The target is a co-chaperone DjlA N-terminal domain-containing protein from a Marinimicrobia bacterium.

Target sequence: MNNKTNTAEVILFNILYMFMNCDFDVLDKEAEIIENTMRELTDEEKKTIESQIKDNENIISKGFDKIKSRTMEMGKLINETKDSEGIKKSFIEVIKAMILIDGVIHKNEKTMFNELCKLWDVESALEIE

Starting minibinder: MKKLSEKNIELLILLRKGQRLGIALQAGKKDPKELIKELKEVFKEIKEVGKEIGDKQFKQIAKDFVEVHSSKFASAA

Folding the sequences together gives this model.
């Protein structure tokens, strides 16, 4: 049964989705990132993500506290997946790159990033010099 | 207002592709030699895009990502 691996990849996509939307700005970059990420998923993963999009939008509409809470719940699911240490480190670098994409660190993104790093025990920091 | 560079988007897509290949390599779901070949190509593309990016932070992120995966790559080889 392959659901465990597909579930992890779906969870990681949803975490990225929450980071893209946590500052409440509706930007064309979010649509482009989602579309390009969707191209790399399997057909089964695409169907799963598409069915979850309405749930994601509902969470986002409820504000940052809900976005953060859902993101940490999903991060706990990844943390409970055995032998995911390298995956968490590499995904943190992807999240970091996304947050820094425009050279501005928004407060909500910084808060969620720091909490996720603590949850996953990954040493990383967001700084603009 | 945020400004989105096509090169920054290209880098983000490549980093995610590398991350997914790293997940597959650690999970042992495919032939490790095939996955390492794909990772080498992604690392090459990340380095090439990084040369064209002017942002100091994005250049460092591309470098750090390759370093993280290179240790696993050396271990798998």

Every structure and every change in binding described here is a computed prediction, not a measurement.

## Round 1: I9M, R20K and I61V

Together, I9M, R20K and I61V leave a much weaker predicted binder than the starting design, our first reference. In that design, Ile9 rests on target Ile101, Ile61 lies against target Lys96 and Ala97, and Arg20 forms salt bridges with target Glu9 and Glu45. The mutations all look conservative, yet the variant has no reliable bound structure, and this round cannot say which is responsible.

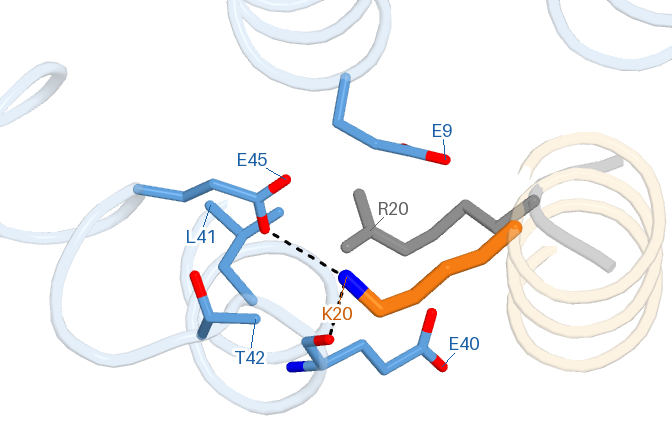
R20K beside target Glu9, Glu40, Leu41 and Glu45, with the old side chain in gray, the new one in orange and target residues in blue. Dashes in these pictures mark polar contacts in a single prediction; some don't hold up in repeat predictions, and the text doesn't count them.

## Round 2: Q26Y

Relative to the reference, Q26Y is predicted to strongly disfavor complex formation. Binder Gln26 only grazes target Ile87, so there is little contact to lose. A tyrosine ring may be hard to fit here, but the variant's placement is too uncertain to show why it suffers.

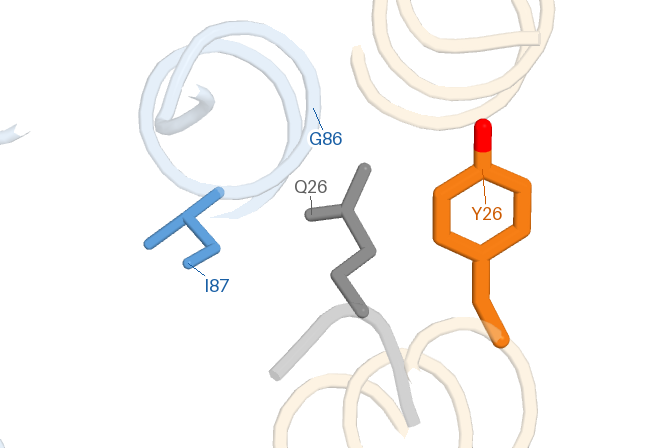
Q26Y overlaid on the reference pose, near target Gly86 and Ile87.

## Round 3: R20K

If R20K is introduced alone, binding is expected to weaken sharply. No dependable pose emerges, so this mutation could account for round 1 by itself. Lysine keeps the charge but lacks arginine's broad, forked tip, which in this version of the binder may help hold target Glu9 and Glu45 at once.

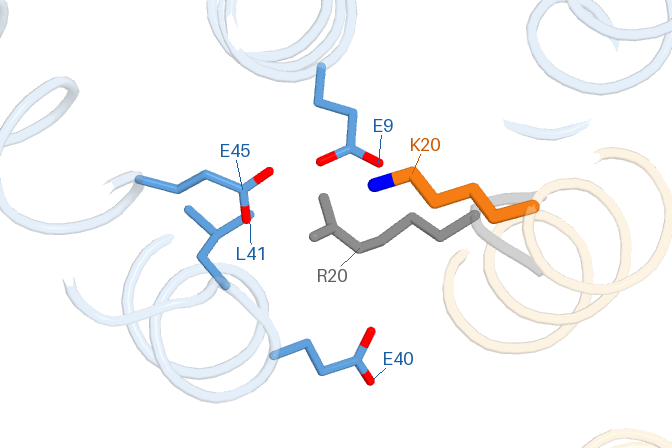
R20K overlaid on the reference pose, with target Glu9, Glu40, Leu41 and Glu45.

## Round 4: F58I and D64F

Computationally, the binder carrying F58I and D64F binds very unfavorably compared with the reference. Both positions are on helix 3, where Phe58 covers target Ala97 and Leu100, and Asp64 sits close to the like-charged target Glu93. Removing that repulsion should help in principle, but the pair yields no convincing complex, and their effects cannot be separated.

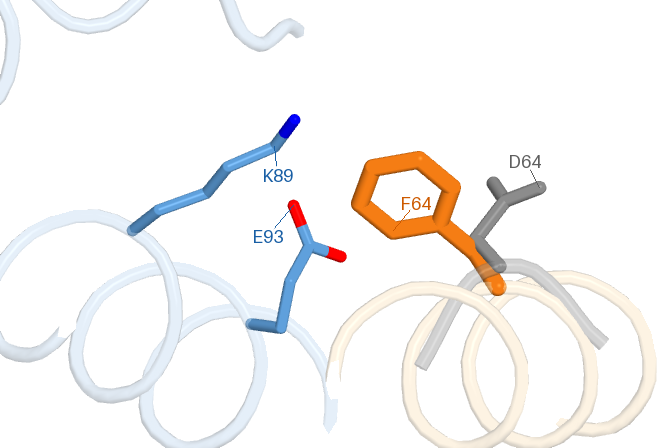
D64F beside target Lys89 and Glu93.

## Round 5: I13A and D64N

The I13A/D64N variant is predicted to bind the target more avidly than the reference. Asparagine keeps aspartate's shape without its charge, and binder Asn64 now hydrogen-bonds to target Glu93. On helix 1, Ala13 gives up isoleucine's contact with target Asn36, while elsewhere binder Lys72 gains a salt bridge to target Asp83.

Trading a repulsion for a hydrogen bond is a plausible explanation, though I13A may contribute too. Both mutations enter the reference.

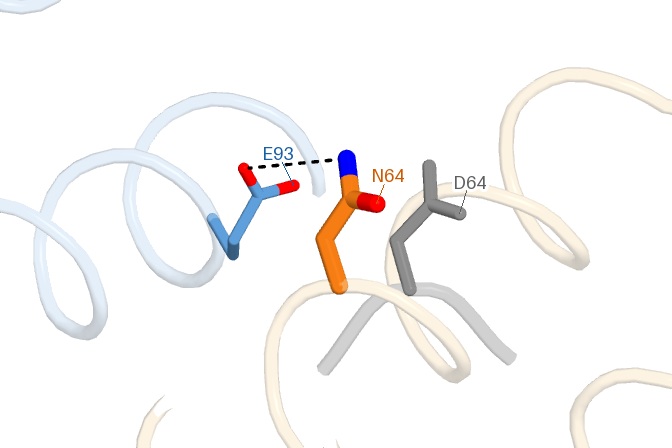
D64N beside target Glu93.

## Round 6: K2R and L15V

K2R and L15V make for a far weaker binder in the prediction. Binder Lys2 only brushes target Asp102, whereas Leu15 sits against target Val94. The shorter valine may fail to reach that partner, and it is less comfortable in a helix. With no trustworthy pose, however, K2R cannot be ruled out.

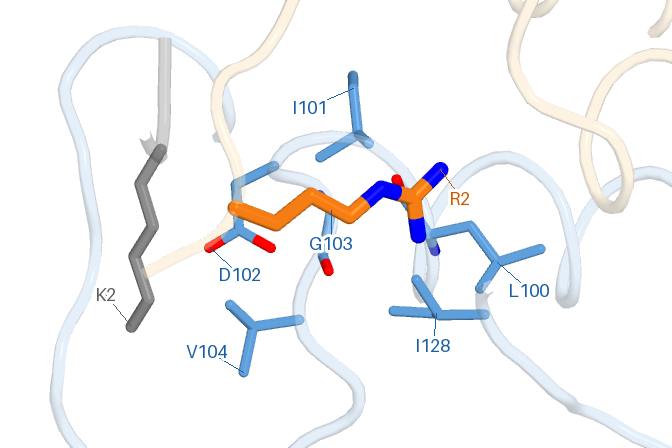
K2R overlaid on the reference pose, near target Ile101, Asp102 and Gly103.

## Round 7: Q19L, Q26Y and I61Q

Compared with the reference, Q19L, Q26Y and I61Q seem to heavily disfavor the modelled complex. Binder Gln19 normally hydrogen-bonds to target Ser90 and the backbone of Ile87 and Phe91, which a leucine side chain cannot do. Gln26 bonds to target Asp83 in the current reference, and Ile61 packs against target Glu93, Lys96 and Ala97. The variant cannot be placed reliably, and since Q26Y was damaging alone, we learn little about the other two.

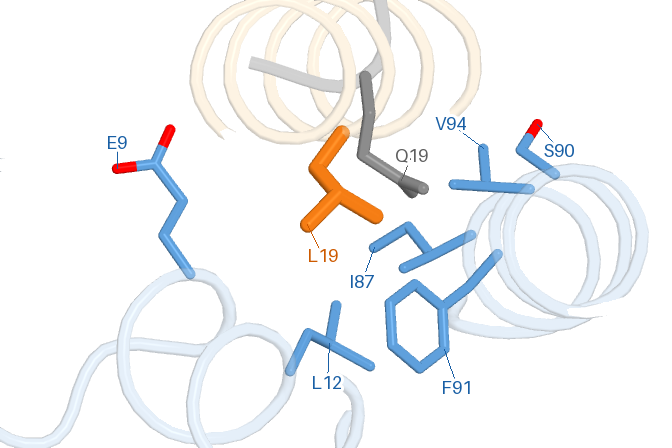
Q19L among target Leu12, Ile87, Ser90 and Phe91.

## Round 8: N64G and H69F

If N64G and H69F go into the binder, predicted binding weakens. Gly64 has no side chain to keep the hydrogen bond with target Glu93, and glycine may also loosen helix 3. Phe69 touches target Ser90 much as histidine does, but the bridge from binder Lys72 to target Asp83 disappears. The contacts point toward N64G without isolating it.

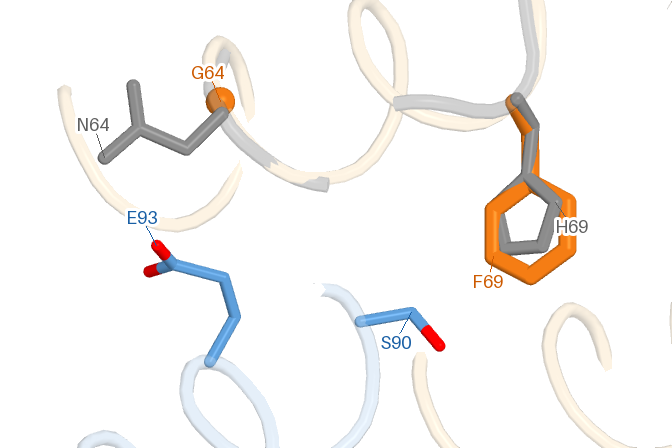
H69F and N64G with target Ser90 and Glu93.

## Round 9: Q57D

Computationally, the binder carrying Q57D binds comparably to the reference. On helix 3, Asp57 still touches target Leu100 but loses glutamine's packing and backbone hydrogen bond with target Glu127. Those contacts apparently count for little, and the reference keeps Gln57.

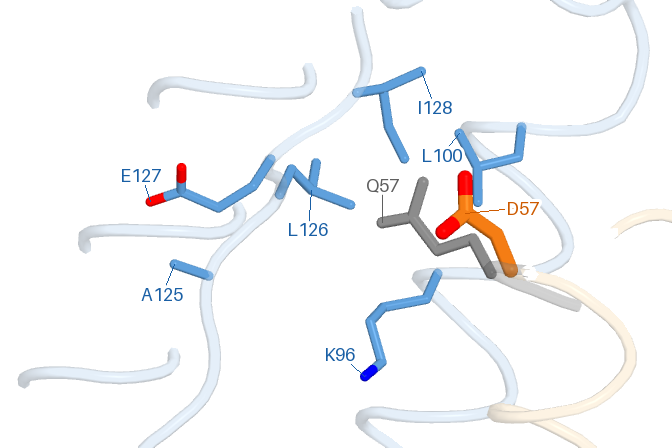
Q57D near target Lys96, Leu100 and Glu127.

## Round 10: R16F

The R16F variant is expected to bind more tightly than the reference. Arg16, on helix 1, forms a salt bridge with target Glu9 and touches Val94. Phe16 gives up the bridge and settles against target Leu16, Ile33 and Val94. This greasy patch probably suits an aromatic ring better than a charged side chain, which is costly to pull out of water. R16F is carried forward.

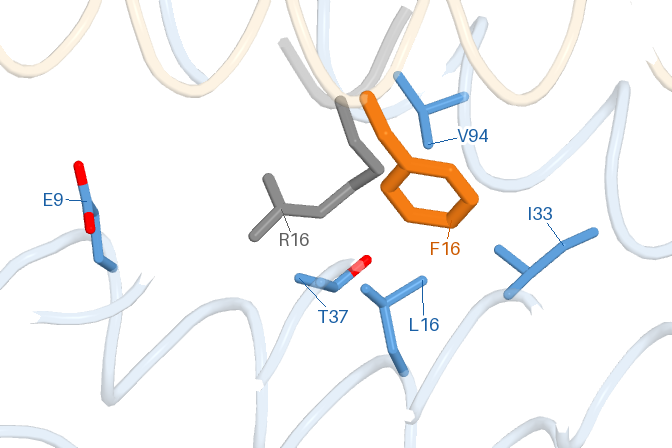
R16F among target Glu9, Leu16, Ile33, Thr37 and Val94.

## Round 11: Q19W and Q57F

Q19W and Q57F leave the design a much weaker predicted binder. Trp19 touches more of the target than glutamine does, adding Glu9 and Leu12, but loses the hydrogen bond to Ser90. Phe57 keeps target Leu100 and trades Glu127 for Ile128.

Meanwhile, binder Phe16 loses target Ile33 and Val94. The bulky tryptophan, a helical turn away, may be shifting its neighbor, though Q57F could share the blame.

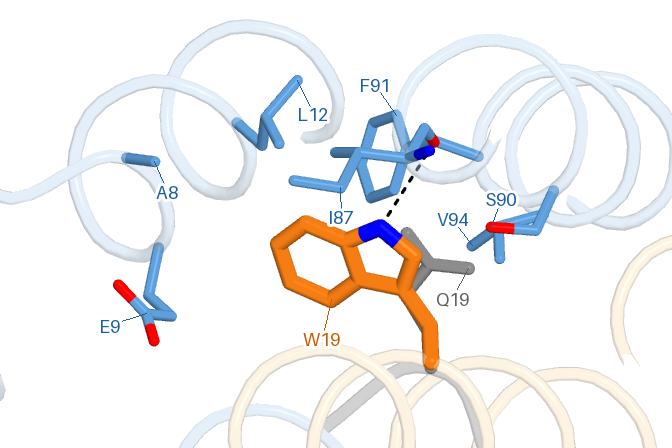
Q19W among target Glu9, Leu12, Ile87, Ser90 and Phe91.

## Round 12: A24R and I61E

Relative to the reference, A24R and I61E are predicted to greatly disfavor complex formation. Each gains a salt bridge: Arg24 with target Glu9, which alanine hardly reaches, and Glu61 with target Lys96. But Glu61 also brings a negative charge close to target Glu93 and onto the nonpolar Ala97 and Leu100. That cost may outweigh both bridges, although neither mutation is tested alone.

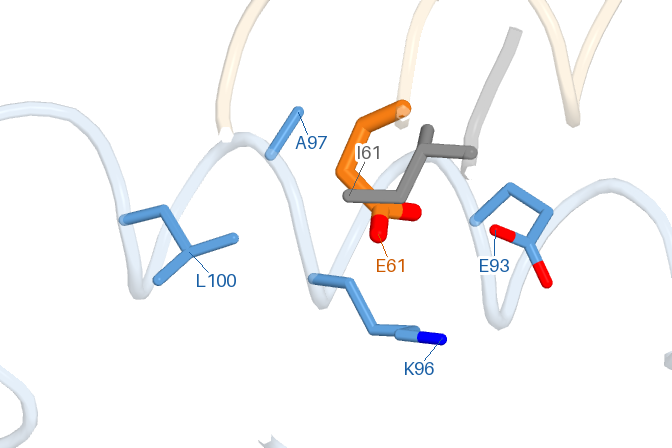
I61E beside target Glu93, Lys96, Ala97 and Leu100.

## Round 13: N8G, D55N and Q57K

With N8G, D55N and Q57K introduced, predicted binding stays about the same. Binder position 8 only skims target Ile101 either way, and loop position 55 has no lasting contact before or after. Lys57 loses target Leu100 but hydrogen-bonds to the backbone of Glu127. These look like changes at the rim of the interface, and none is kept.

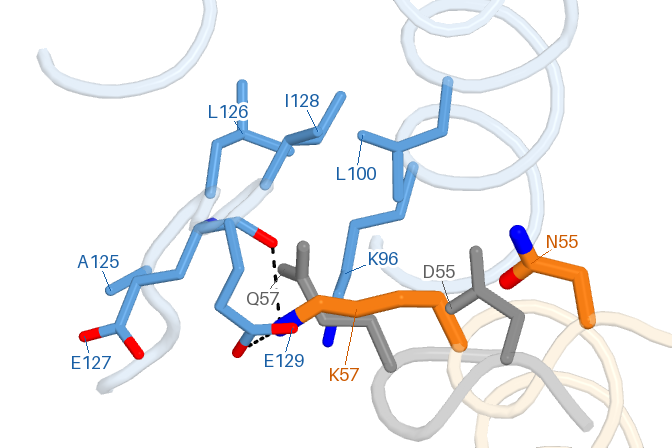
Q57K and D55N near target Leu100, Glu127 and Glu129.

## Round 14: N8K and F58S

Computationally, the binder carrying N8K and F58S binds favorably compared with the reference. Lys8 reaches farther than asparagine, lying against target Ile101 and hydrogen-bonding to the backbone of Leu100. Ser58 abandons phenylalanine's contacts with target Ala97, Leu100 and Ile101.

Helix 1 also adjusts, with Ile9 gaining target Glu32 and Ile33, and Leu12 trading target Ala97 and Ile101 for Val94. The benefit could come from the lysine, from room freed by the missing ring, or from both. The pair joins the reference.

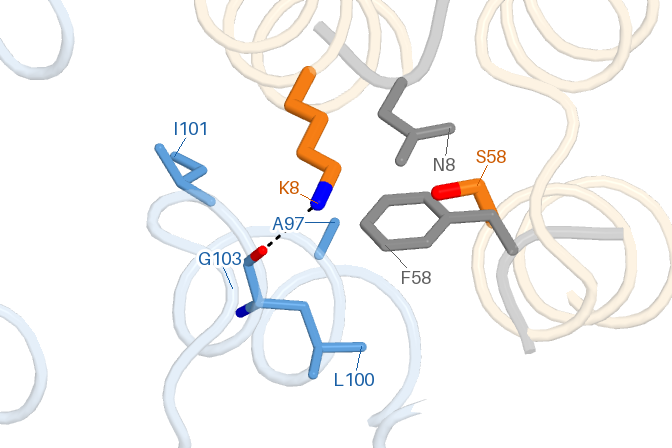
N8K and F58S with target Ala97, Leu100 and Ile101.

## Round 15: D55I and F65V

The D55I/F65V variant is predicted to bind far less avidly than the reference. Ile55 removes a like-charge contact with target Glu129 and touches Ile101. Val65 keeps target Glu93 and Val94 but no longer reaches Ser90, and binder Lys8 loses its backbone hydrogen bond to the target. Either thinner packing under helix 3 or a rearrangement around the loop could explain the drop.

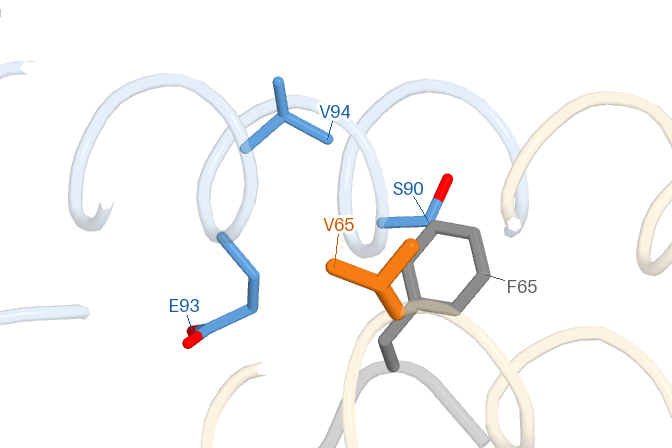
F65V beside target Ser90, Glu93 and Val94.

## Round 16: S5R, R20K and V68I

S5R, R20K and V68I produce a stronger predicted binder. Where Ser5 scarcely meets target Lys29, Arg5 lies against Lys29 and Ile101 and forms a salt bridge with Glu32. Binder Ile68 covers the same target residues as valine: Gly86, Lys89 and Ser90.

The surprise is Lys20, so damaging in round 3. Here it keeps the salt bridge to target Glu45 and the packing on Glu9, Glu40 and Leu41, though it loses a hydrogen bond to the Glu40 backbone. Perhaps an interface better anchored elsewhere can tolerate it, but nothing shows that it helps. All three mutations are kept.

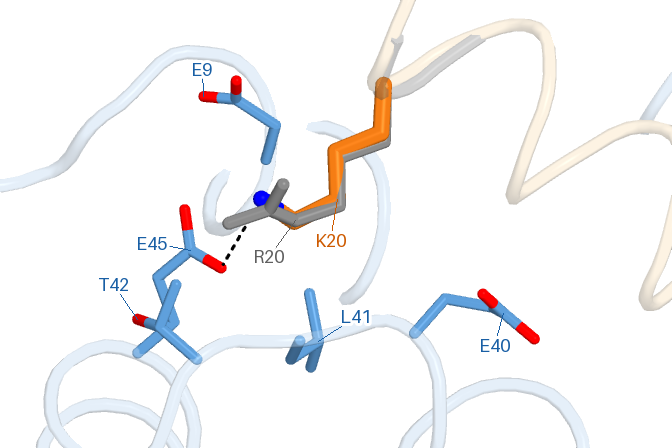
R20K with target Glu9, Glu40, Leu41, Thr42 and Glu45.

## What this target wants

The best design is the round 16 variant, predicted to bind far better than the start. It carries S5R, N8K, I13A, R16F, R20K, F58S, D64N and V68I.

Final sequence: MKKLREKKIELLALLFKGQKLGIALQAGKKDPKELIKELKEVFKEIKEVGKEIGDKQSKQIAKNFVEIHSSKFASAA

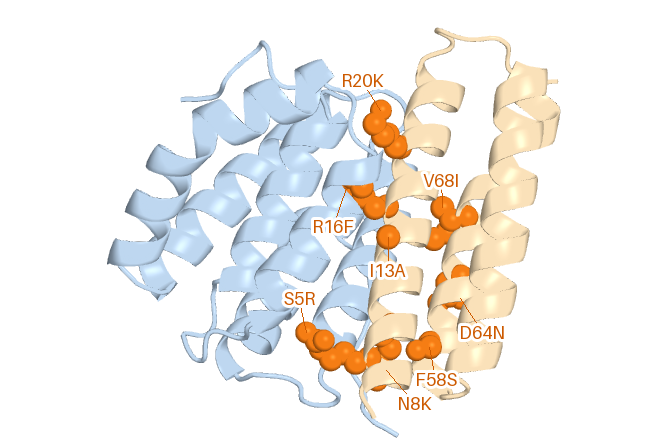
The final complex, with the target in pale blue, the binder in pale orange and side chains that differ from the start as orange spheres.

The predictions favor a hydrophobic core spread over two binder helices. On helix 1, Ile9, Leu12, Leu15 and Phe16 cover a target surface that includes Ile33, Phe91, Val94 and Met98. Phenylalanine at 16 has the clearest support, since it helps alone. On helix 3, the predictions favor keeping a nonpolar Ile61 and a large Phe65, though both were only changed alongside other positions.

Around that core, they favor polar and positive side chains facing the target's acids: Arg5 at target Glu32, a positive residue at 20 for target Glu45, Lys72 at target Asp83, and a neutral hydrogen-bond donor at 64 beside target Glu93. Glutamine suits binder positions 19 and 26, while position 57 tolerates either charge.

The predictions argue against tyrosine at 26 and, less directly, against hydrophobic replacements at 19, an acid at 61 or 64, glycine at 64, and smaller side chains at 15 or 65. Extra contacts or salt bridges do not guarantee better predicted binding, and even a swap as mild as R20K needs judging in the design that will carry it.